Side-chain changes in a helical minibinder against a bacterial restriction endonuclease

A tryptophan on a helix near the target's C terminus marked one end of the site, and a loop bearing proline and isoleucine marked the other. The target was a bacterial restriction endonuclease, possibly a single domain of it, and the binder had 63 residues and two helices. All structures and binding outcomes were computed rather than measured.

Target: MNGTQSQFAASIRDCRATLAQHLAEAIKELHWKDFETLVDLVFRAAGWIRVSVLGQHAKGLDLELVEPIMGDRYVVQVKSCAGLSDVLSTAEQFSRHEYRRVFFVVHTPDTSITNATKIPKHVELVPPERLADLAANAGLTGWIEDKVS

Starting binder: SDADDDLERQISEYAERQQALLAENERLRARGDTDSPEFRAVVYELMRVSRRLIELELELSRR

Predicted structure:
């Protein structure tokens, strides 16, 4: 790699990675209502349009989203705690024939998720570390900082 | 407060507009009309309204 050409880019990449690590820790400390709000905001800021709230529970939220150009449908399922059986249940509930992707957002995944090697291909796991990357890309870093202060 | 009431009213108005635009987006797409200036205008406005709605919701959350 040409050091003069890539040094600025490498420095930015390192700072973004460090920021993402701090954001992930902050996300783990959010009050539950703020966690749900962050997830809703992250996906809407990325350009998906929320069509409906499919379900809302004391510790769970299901959103249906549409991408307005192609019309692809997505689900975001938000759980406080979950294991692999919950992920598999969700994959069956929201068919790959109807939904392009199911985002399984979990605040506290158990070890059956973290050790899993077989996740249905239309399901994408979104633990706090992944959510932090999404939040940074969505411009929500300041919002998170305010909520944990 | 009056300022919070104004924000909540704006949010409600933008949400209604977003729903109308989403319905129009779906209608045009179902018709196969995705290469038209009409479709592009609806998508543009839908994204503009959706971004504005997020901004208003963030403003309310800071109060």
């Amino acid at each position: 790699m040409n050091g003069t050409q890539s040094q600025f880019a490498a420095s930015i990449r390192d700072c973004r990675a460090t920021l993402a690590q701090h954001l992930a820790e902050a996300i783990k400390e959010l009050h539950w209502k703020d966690f749900e709000t962050l997830v809703d905001l992250v996906f809407r800021a990325a350009g998906w349009i929320r069509v409906s709230v499919l379900g809302q529970h004391a510790k769970g939220l299901d959103l249906e989203l549409v991408e307005p150009i192609m019309g692809d449908r997505y689900v975001v399922q938000v759980k406080s705690c979950a294991g692999l059986s919950d992920v598999l249940s969700t994959a069956e509930q929201f068919s790959r024939h109807e939904y392009r992707r199911v985002f399984f957002v979990v605040h506290t995944p158990d070890t059956s998720i973290t050790n899993a090697t077989k996740i249905p291909k239309h399901v994408e796991l979104v633990p706090p570390e992944r959510l932090a990357d999404l939040a940074a890309n969505a411009g929500l870093t300041g919002w998170i900082e305010d909520k944990v202060s | 407060s009056d300022a919070d009431d104004d924000l909540e009213r704006q949010i409600s108005e933008y949400a209604e507009r977003q729903q109308a635009l989403l319905a129009e987006n779906e209608r045009l797409r179902a018709r196969g009309d995705t290469d038209s200036p009409e479709f592009r205008a609806v998508v543009y406005e839908l994204m503009r309204v959706s971004r504005r709605l997020i901004e208003l919701e963030l403003e309310l959350s800071r109060r």

Each trial changed the parent, the best binder up to that point.

Trial 1 made N25L/S50Y. Binder Asn25, in helix 1, hydrogen-bonded to the target's Pro68 backbone, while Ser50, in helix 2, grazed target Ile49. Predicted binding went down, and no reliable complex emerged. Leucine cannot supply that bond and tyrosine may have been too bulky, but the effects were not separated.

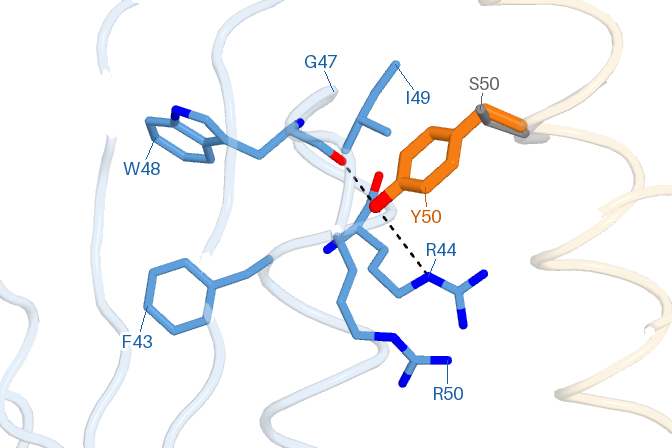
S50Y near target Arg44, Gly47 and Ile49, with the old side chain gray, the new one orange and target residues blue. Each close-up shows one of several predicted models, with close polar atoms joined by dashes; the description keeps to bonds found in a majority of the models.

Trial 2 made L22R/L53D. Binder Leu22 packed against target Ile49 and Val51, and Leu53 lightly touched target Arg44. This binder was predicted to stick less well than the parent and could not be placed with confidence. A charge on the hydrophobic patch, or aspartate's poor helix propensity, may have been responsible.

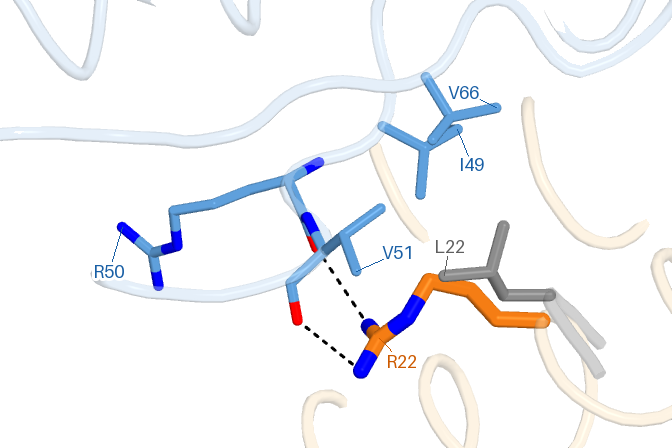
L22R beside target Ile49 and Val51.

Trial 3 made M47Y in helix 2, where methionine rested on target Pro68. The change was predicted to enhance affinity greatly and was carried forward. Tyrosine kept the proline contact and added a hydrogen bond to target Glu67. Its ring probably suited the proline surface while delivering a hydroxyl to the neighboring acid.

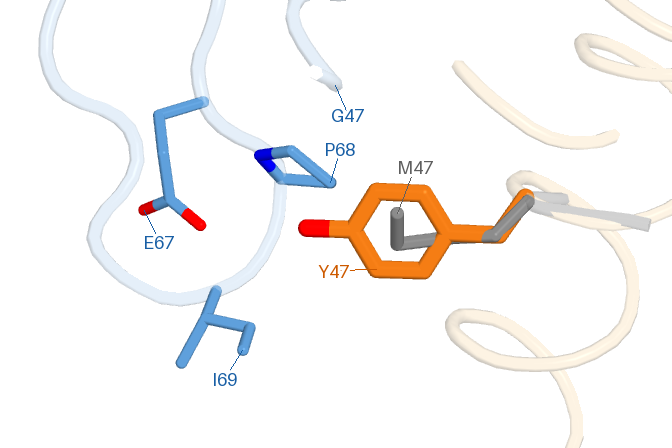
M47Y beside target Glu67, Pro68 and Ile69.

Trial 4 made I54V/L58A. Binder Ile54 packed on target Arg44, and Leu58 on target Leu41, Leu140 and Trp143. The model bound better with both changes, which joined the parent. Val54 also reached target Ala45, while Ala58 retained Leu41 and formed a backbone hydrogen bond to Trp143. Binder Arg62 now packed on that tryptophan. Smaller side chains may have let helix 2 settle closer.

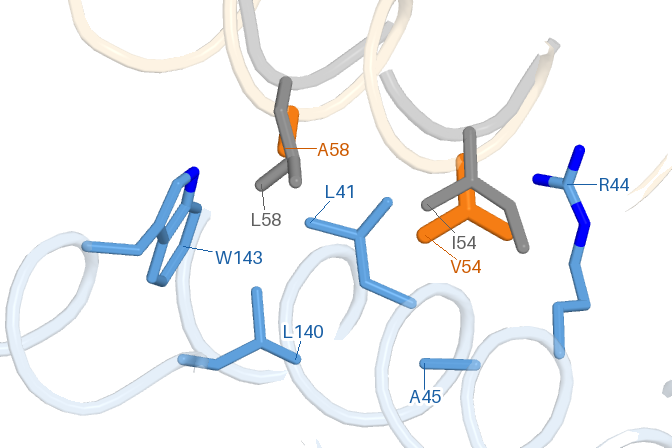
I54V/L58A near target Leu41, Arg44, Ala45 and Trp143.

Trial 5 made F39L/A58F/R62L. Binder Phe39 touched target Ile69, and Ala58 lay against Leu41. Arg62, in the binder's tail, packed on target Trp143 and Asp146, formed a salt bridge with the latter and hydrogen-bonded to the Gly142 backbone. The changes left predicted affinity much lower, with no dependable pose. Crowding at 58 and loss of the arginine were both plausible causes.

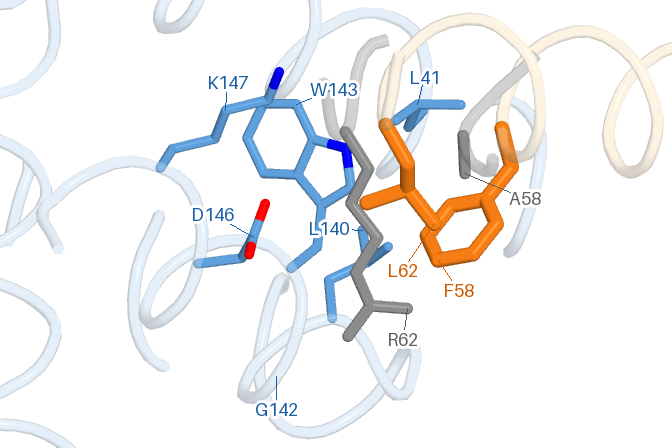
A58F/R62L near target Leu41, Trp143 and Asp146.

Trial 6 made F39W/R62Y, again altering the contacts with target Ile69 and Asp146. Predicted binding fell sharply. Trp39 still touched Ile69, and Tyr62 packed on Trp143 and Asp146 and bonded to the Trp143 backbone. However, the salt bridge and Gly142 bond were gone, and helix 1 shifted its contacts away from Pro68. Aromatic packing apparently did not compensate.

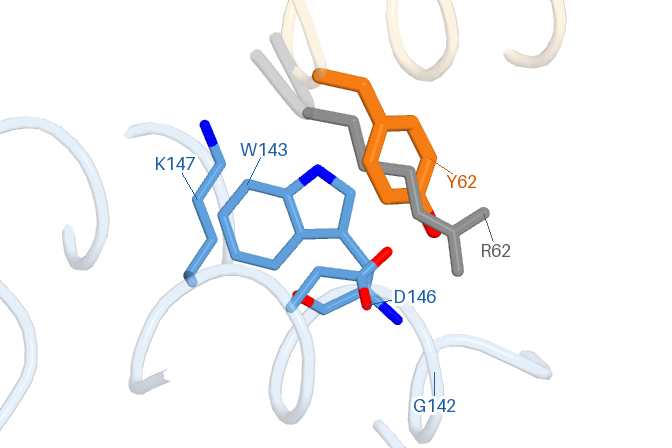
R62Y beside target Gly142, Trp143 and Asp146.

Trial 7 made S50P/S61H. Binder Ser50 brushed target Ile49, while Ser61 hydrogen-bonded to target Trp143 and, through its backbone, to Lys147. The variant was predicted to stick far less well than the parent. Pro50 packed on Ile49, His61 traded the Trp143 bond for contact with Thr37, and helix 1 lost contacts with Pro68. Proline, which lacks an amide hydrogen, may have distorted helix 2.

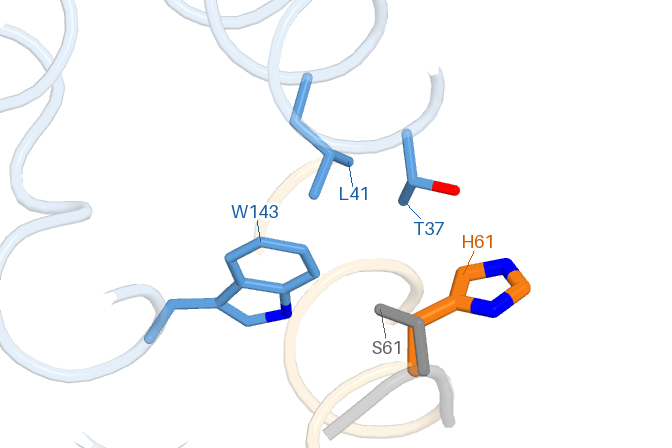
S61H near target Thr37, Leu41 and Trp143.

Trial 8 made P37A, early in helix 2, where the residue had no steady target contact. The change was predicted to preserve affinity, and the parent was retained. Alanine likewise stayed clear of the target.

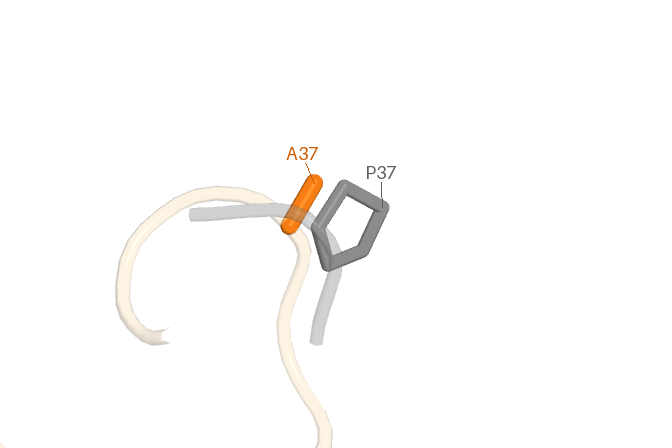
P37A, with no target residue close enough to be drawn.

Trial 9 made S61I/R62Q, replacing the binder residues that bonded to target Gly142, Trp143, Asp146 and Lys147. The model bound much worse. Ile61 only skimmed Thr37, Gln62 found no lasting partner, and binder Ala58 lost its Trp143 bond. This end seemed to have come loose, despite a new salt bridge from binder Glu57 to target Arg50.

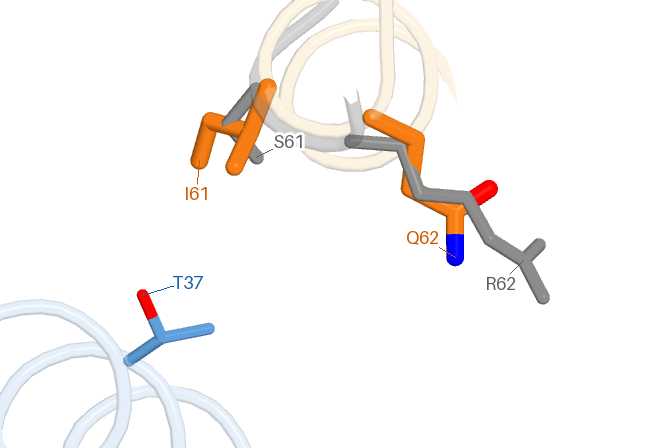
S61I/R62Q near target Thr37, with the old binder laid onto the new pose.

Trial 10 made V43L/S50A/E57W. Binder Val43 packed on target Pro68, Ser50 grazed Ile49, and Glu57 formed a salt bridge with Arg44, close to the like-charged Asp40. Computed affinity came out far lower. Leu43 added contact with Ile69, Ala50 still grazed Ile49, and Trp57 merely packed on Arg44. Binder Tyr47 also lost its Glu67 bond, so the missing polar interactions probably outweighed the added packing.

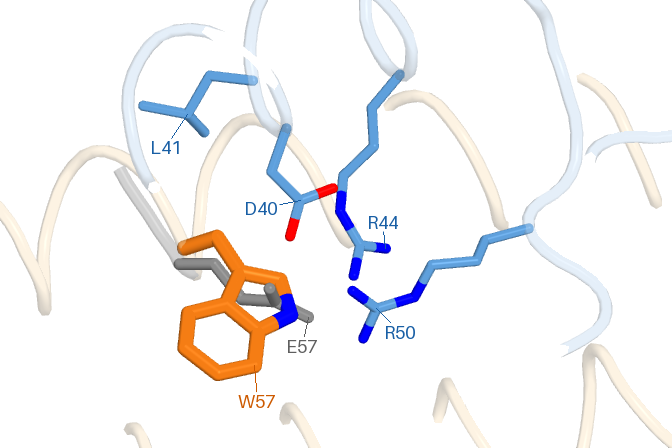
E57W near target Asp40, Arg44 and Arg50.

Trial 11 made D6E, at a helix 1 position without steady target contact. Predicted binding stayed put, and the change was not kept. Glutamate preserved the charge and also remained off the interface.

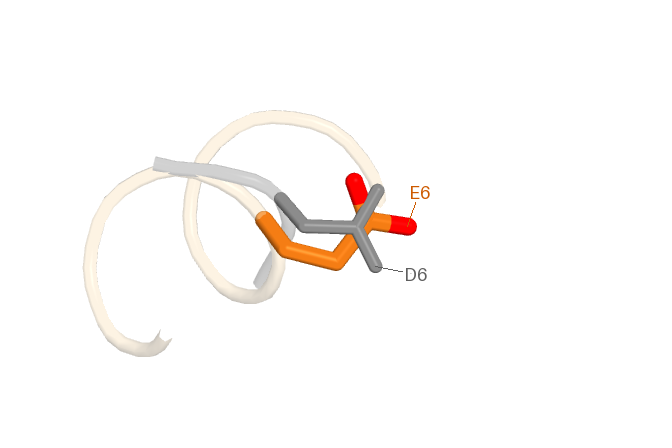
D6E, with no target residue within drawing range.

Trial 12 made E57D, shortening the binder acid paired with target Arg44. This variant was predicted to stick as well as the parent, which remained in place. Aspartate kept both the salt bridge and the proximity to Asp40, suggesting that charge mattered more than length.

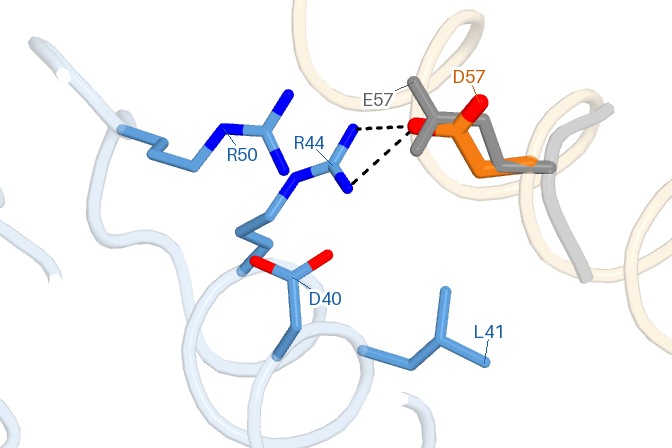
E57D beside target Asp40 and Arg44.

Trial 13 made S61Y, replacing the serine bonded to target Trp143 and Lys147. Affinity was predicted to hold steady, and the change was not adopted. Tyrosine packed on Thr37 and kept only the backbone bond to Lys147. The Trp143 bond thus appeared replaceable, pointing toward the changes at 50 and 62 as the likelier culprits in trials 7 and 9.

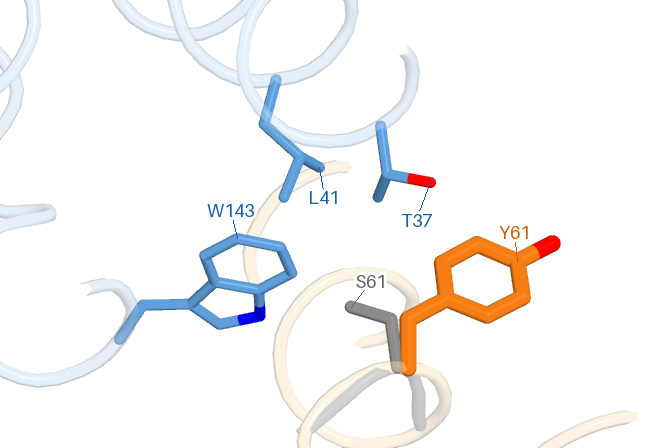
S61Y near target Thr37 and Trp143.

Trial 14 made R29F/P37A/S50N. Binder Arg29 bonded to the target's Pro68 backbone and touched Gly71, Pro37 had no steady contact, and Ser50 grazed Ile49. The model bound better, and all three changes were carried forward. Phe29 covered Pro68, Met70 and Gly71, while Asn50 bonded to the Arg44 backbone and packed on Ile49. Binder Tyr47 also reached Ile69. Since P37A alone had been neutral, the gain probably arose at 29, 50 or both.

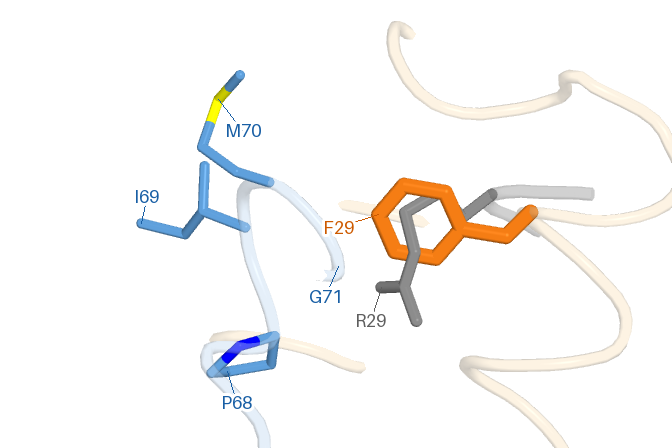
R29F beside target Pro68, Met70 and Gly71.

Trial 15 made Q19R/F29H. Binder Gln19 lightly touched target Arg50, and Phe29 lay over the Pro68 loop. Predicted affinity remained where it was, and the parent was kept. Arg19 made no steady contact, while His29 packed on Met70 and Gly71 and bonded to the Pro68 backbone, perhaps offsetting the lost proline packing.

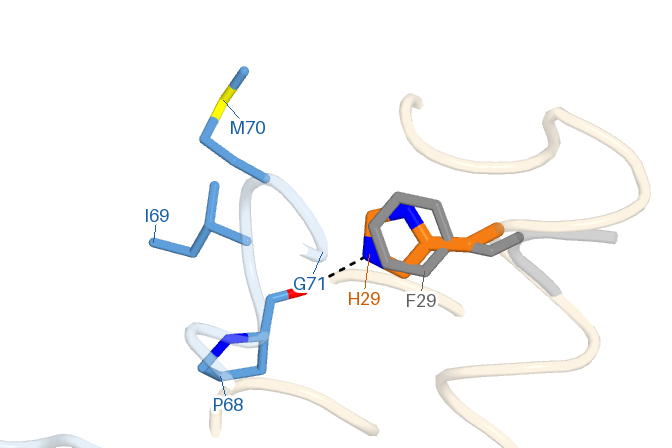
F29H beside target Pro68, Met70 and Gly71.

Trial 16 made E26A/N50S. Binder Glu26 brushed target Arg73, while Asn50 engaged Ile49 and the Arg44 backbone. Predicted binding dropped steeply. Ala26 lost contact, and Ser50 lacked the hydrogen bond and only grazed Ile49. This suggested that asparagine's longer reach mattered, although Glu26 may have contributed electrostatic attraction.

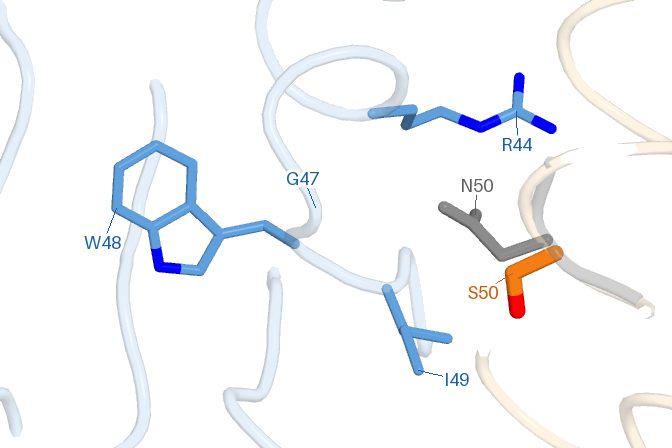
N50S near target Arg44 and Ile49.

Trial 17 made S61R/R62W, at the binder residues holding target Gly142, Trp143, Asp146 and Lys147. The variant was predicted to stick far more weakly than the parent, and no trustworthy pose was found. Moving the positive charge one position earlier apparently could not replace Arg62.

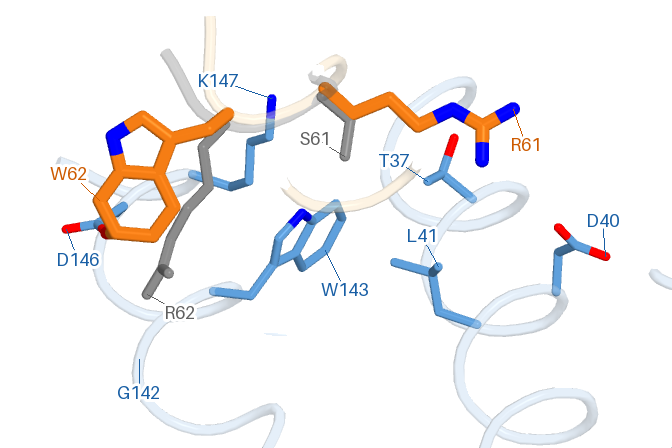
S61R/R62W near target Trp143, Asp146 and Lys147.

Trial 18 made Q19F/L53M, at binder residues that just touched target Arg50 and Arg44, respectively. The pair was predicted to leave affinity unchanged and was not kept. Phe19 had no steady contact and Met53 only brushed Arg44, consistent with peripheral positions.

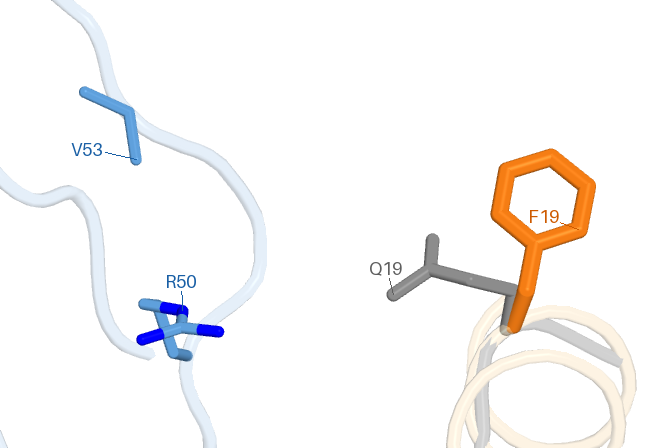
Q19F near target Arg50 and Val53.

The best design came from trial 14 and carried R29F/P37A/M47Y/S50N/I54V/L58A. It had a confidently modelled interface and was predicted to bind far better than the starting binder.

Final binder: SDADDDLERQISEYAERQQALLAENERLFARGDTDSAEFRAVVYELYRVNRRLVELEAELSRR

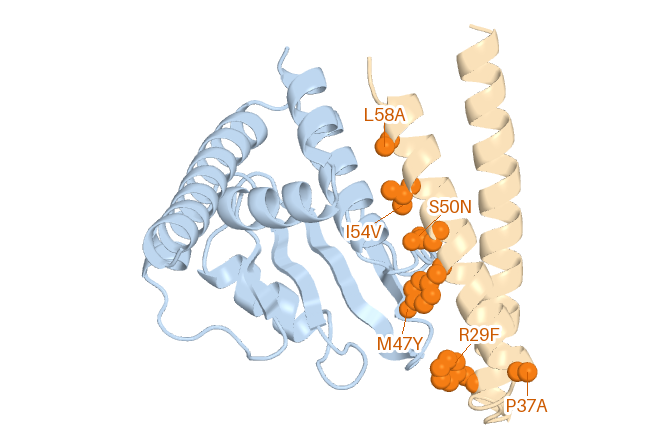
The final complex, with the target pale blue, the binder pale orange and side chains differing from the start as orange spheres.

At the target's Pro68 loop, the predictions favored tyrosine at binder position 47, bonded to Glu67, and a ring such as phenylalanine or histidine at 29. Binder Asn25, Phe39, Val43 and Leu46 also lined this loop, while Leu22 covered target Ile49 and Val51. Around target Arg44, they favored asparagine at 50, small hydrophobic residues at 54 and 58, and either acid at 57. Near target Trp143 and Asp146, they favored arginine at 62, with serine or tyrosine at 61.

Every replacement of binder Arg62 accompanied a large predicted loss, although none was tested alone. Other features to avoid, likewise inferred from combined changes, were charge at 22, proline or tyrosine at 50, bulk at 58 and loss of the acid at 57.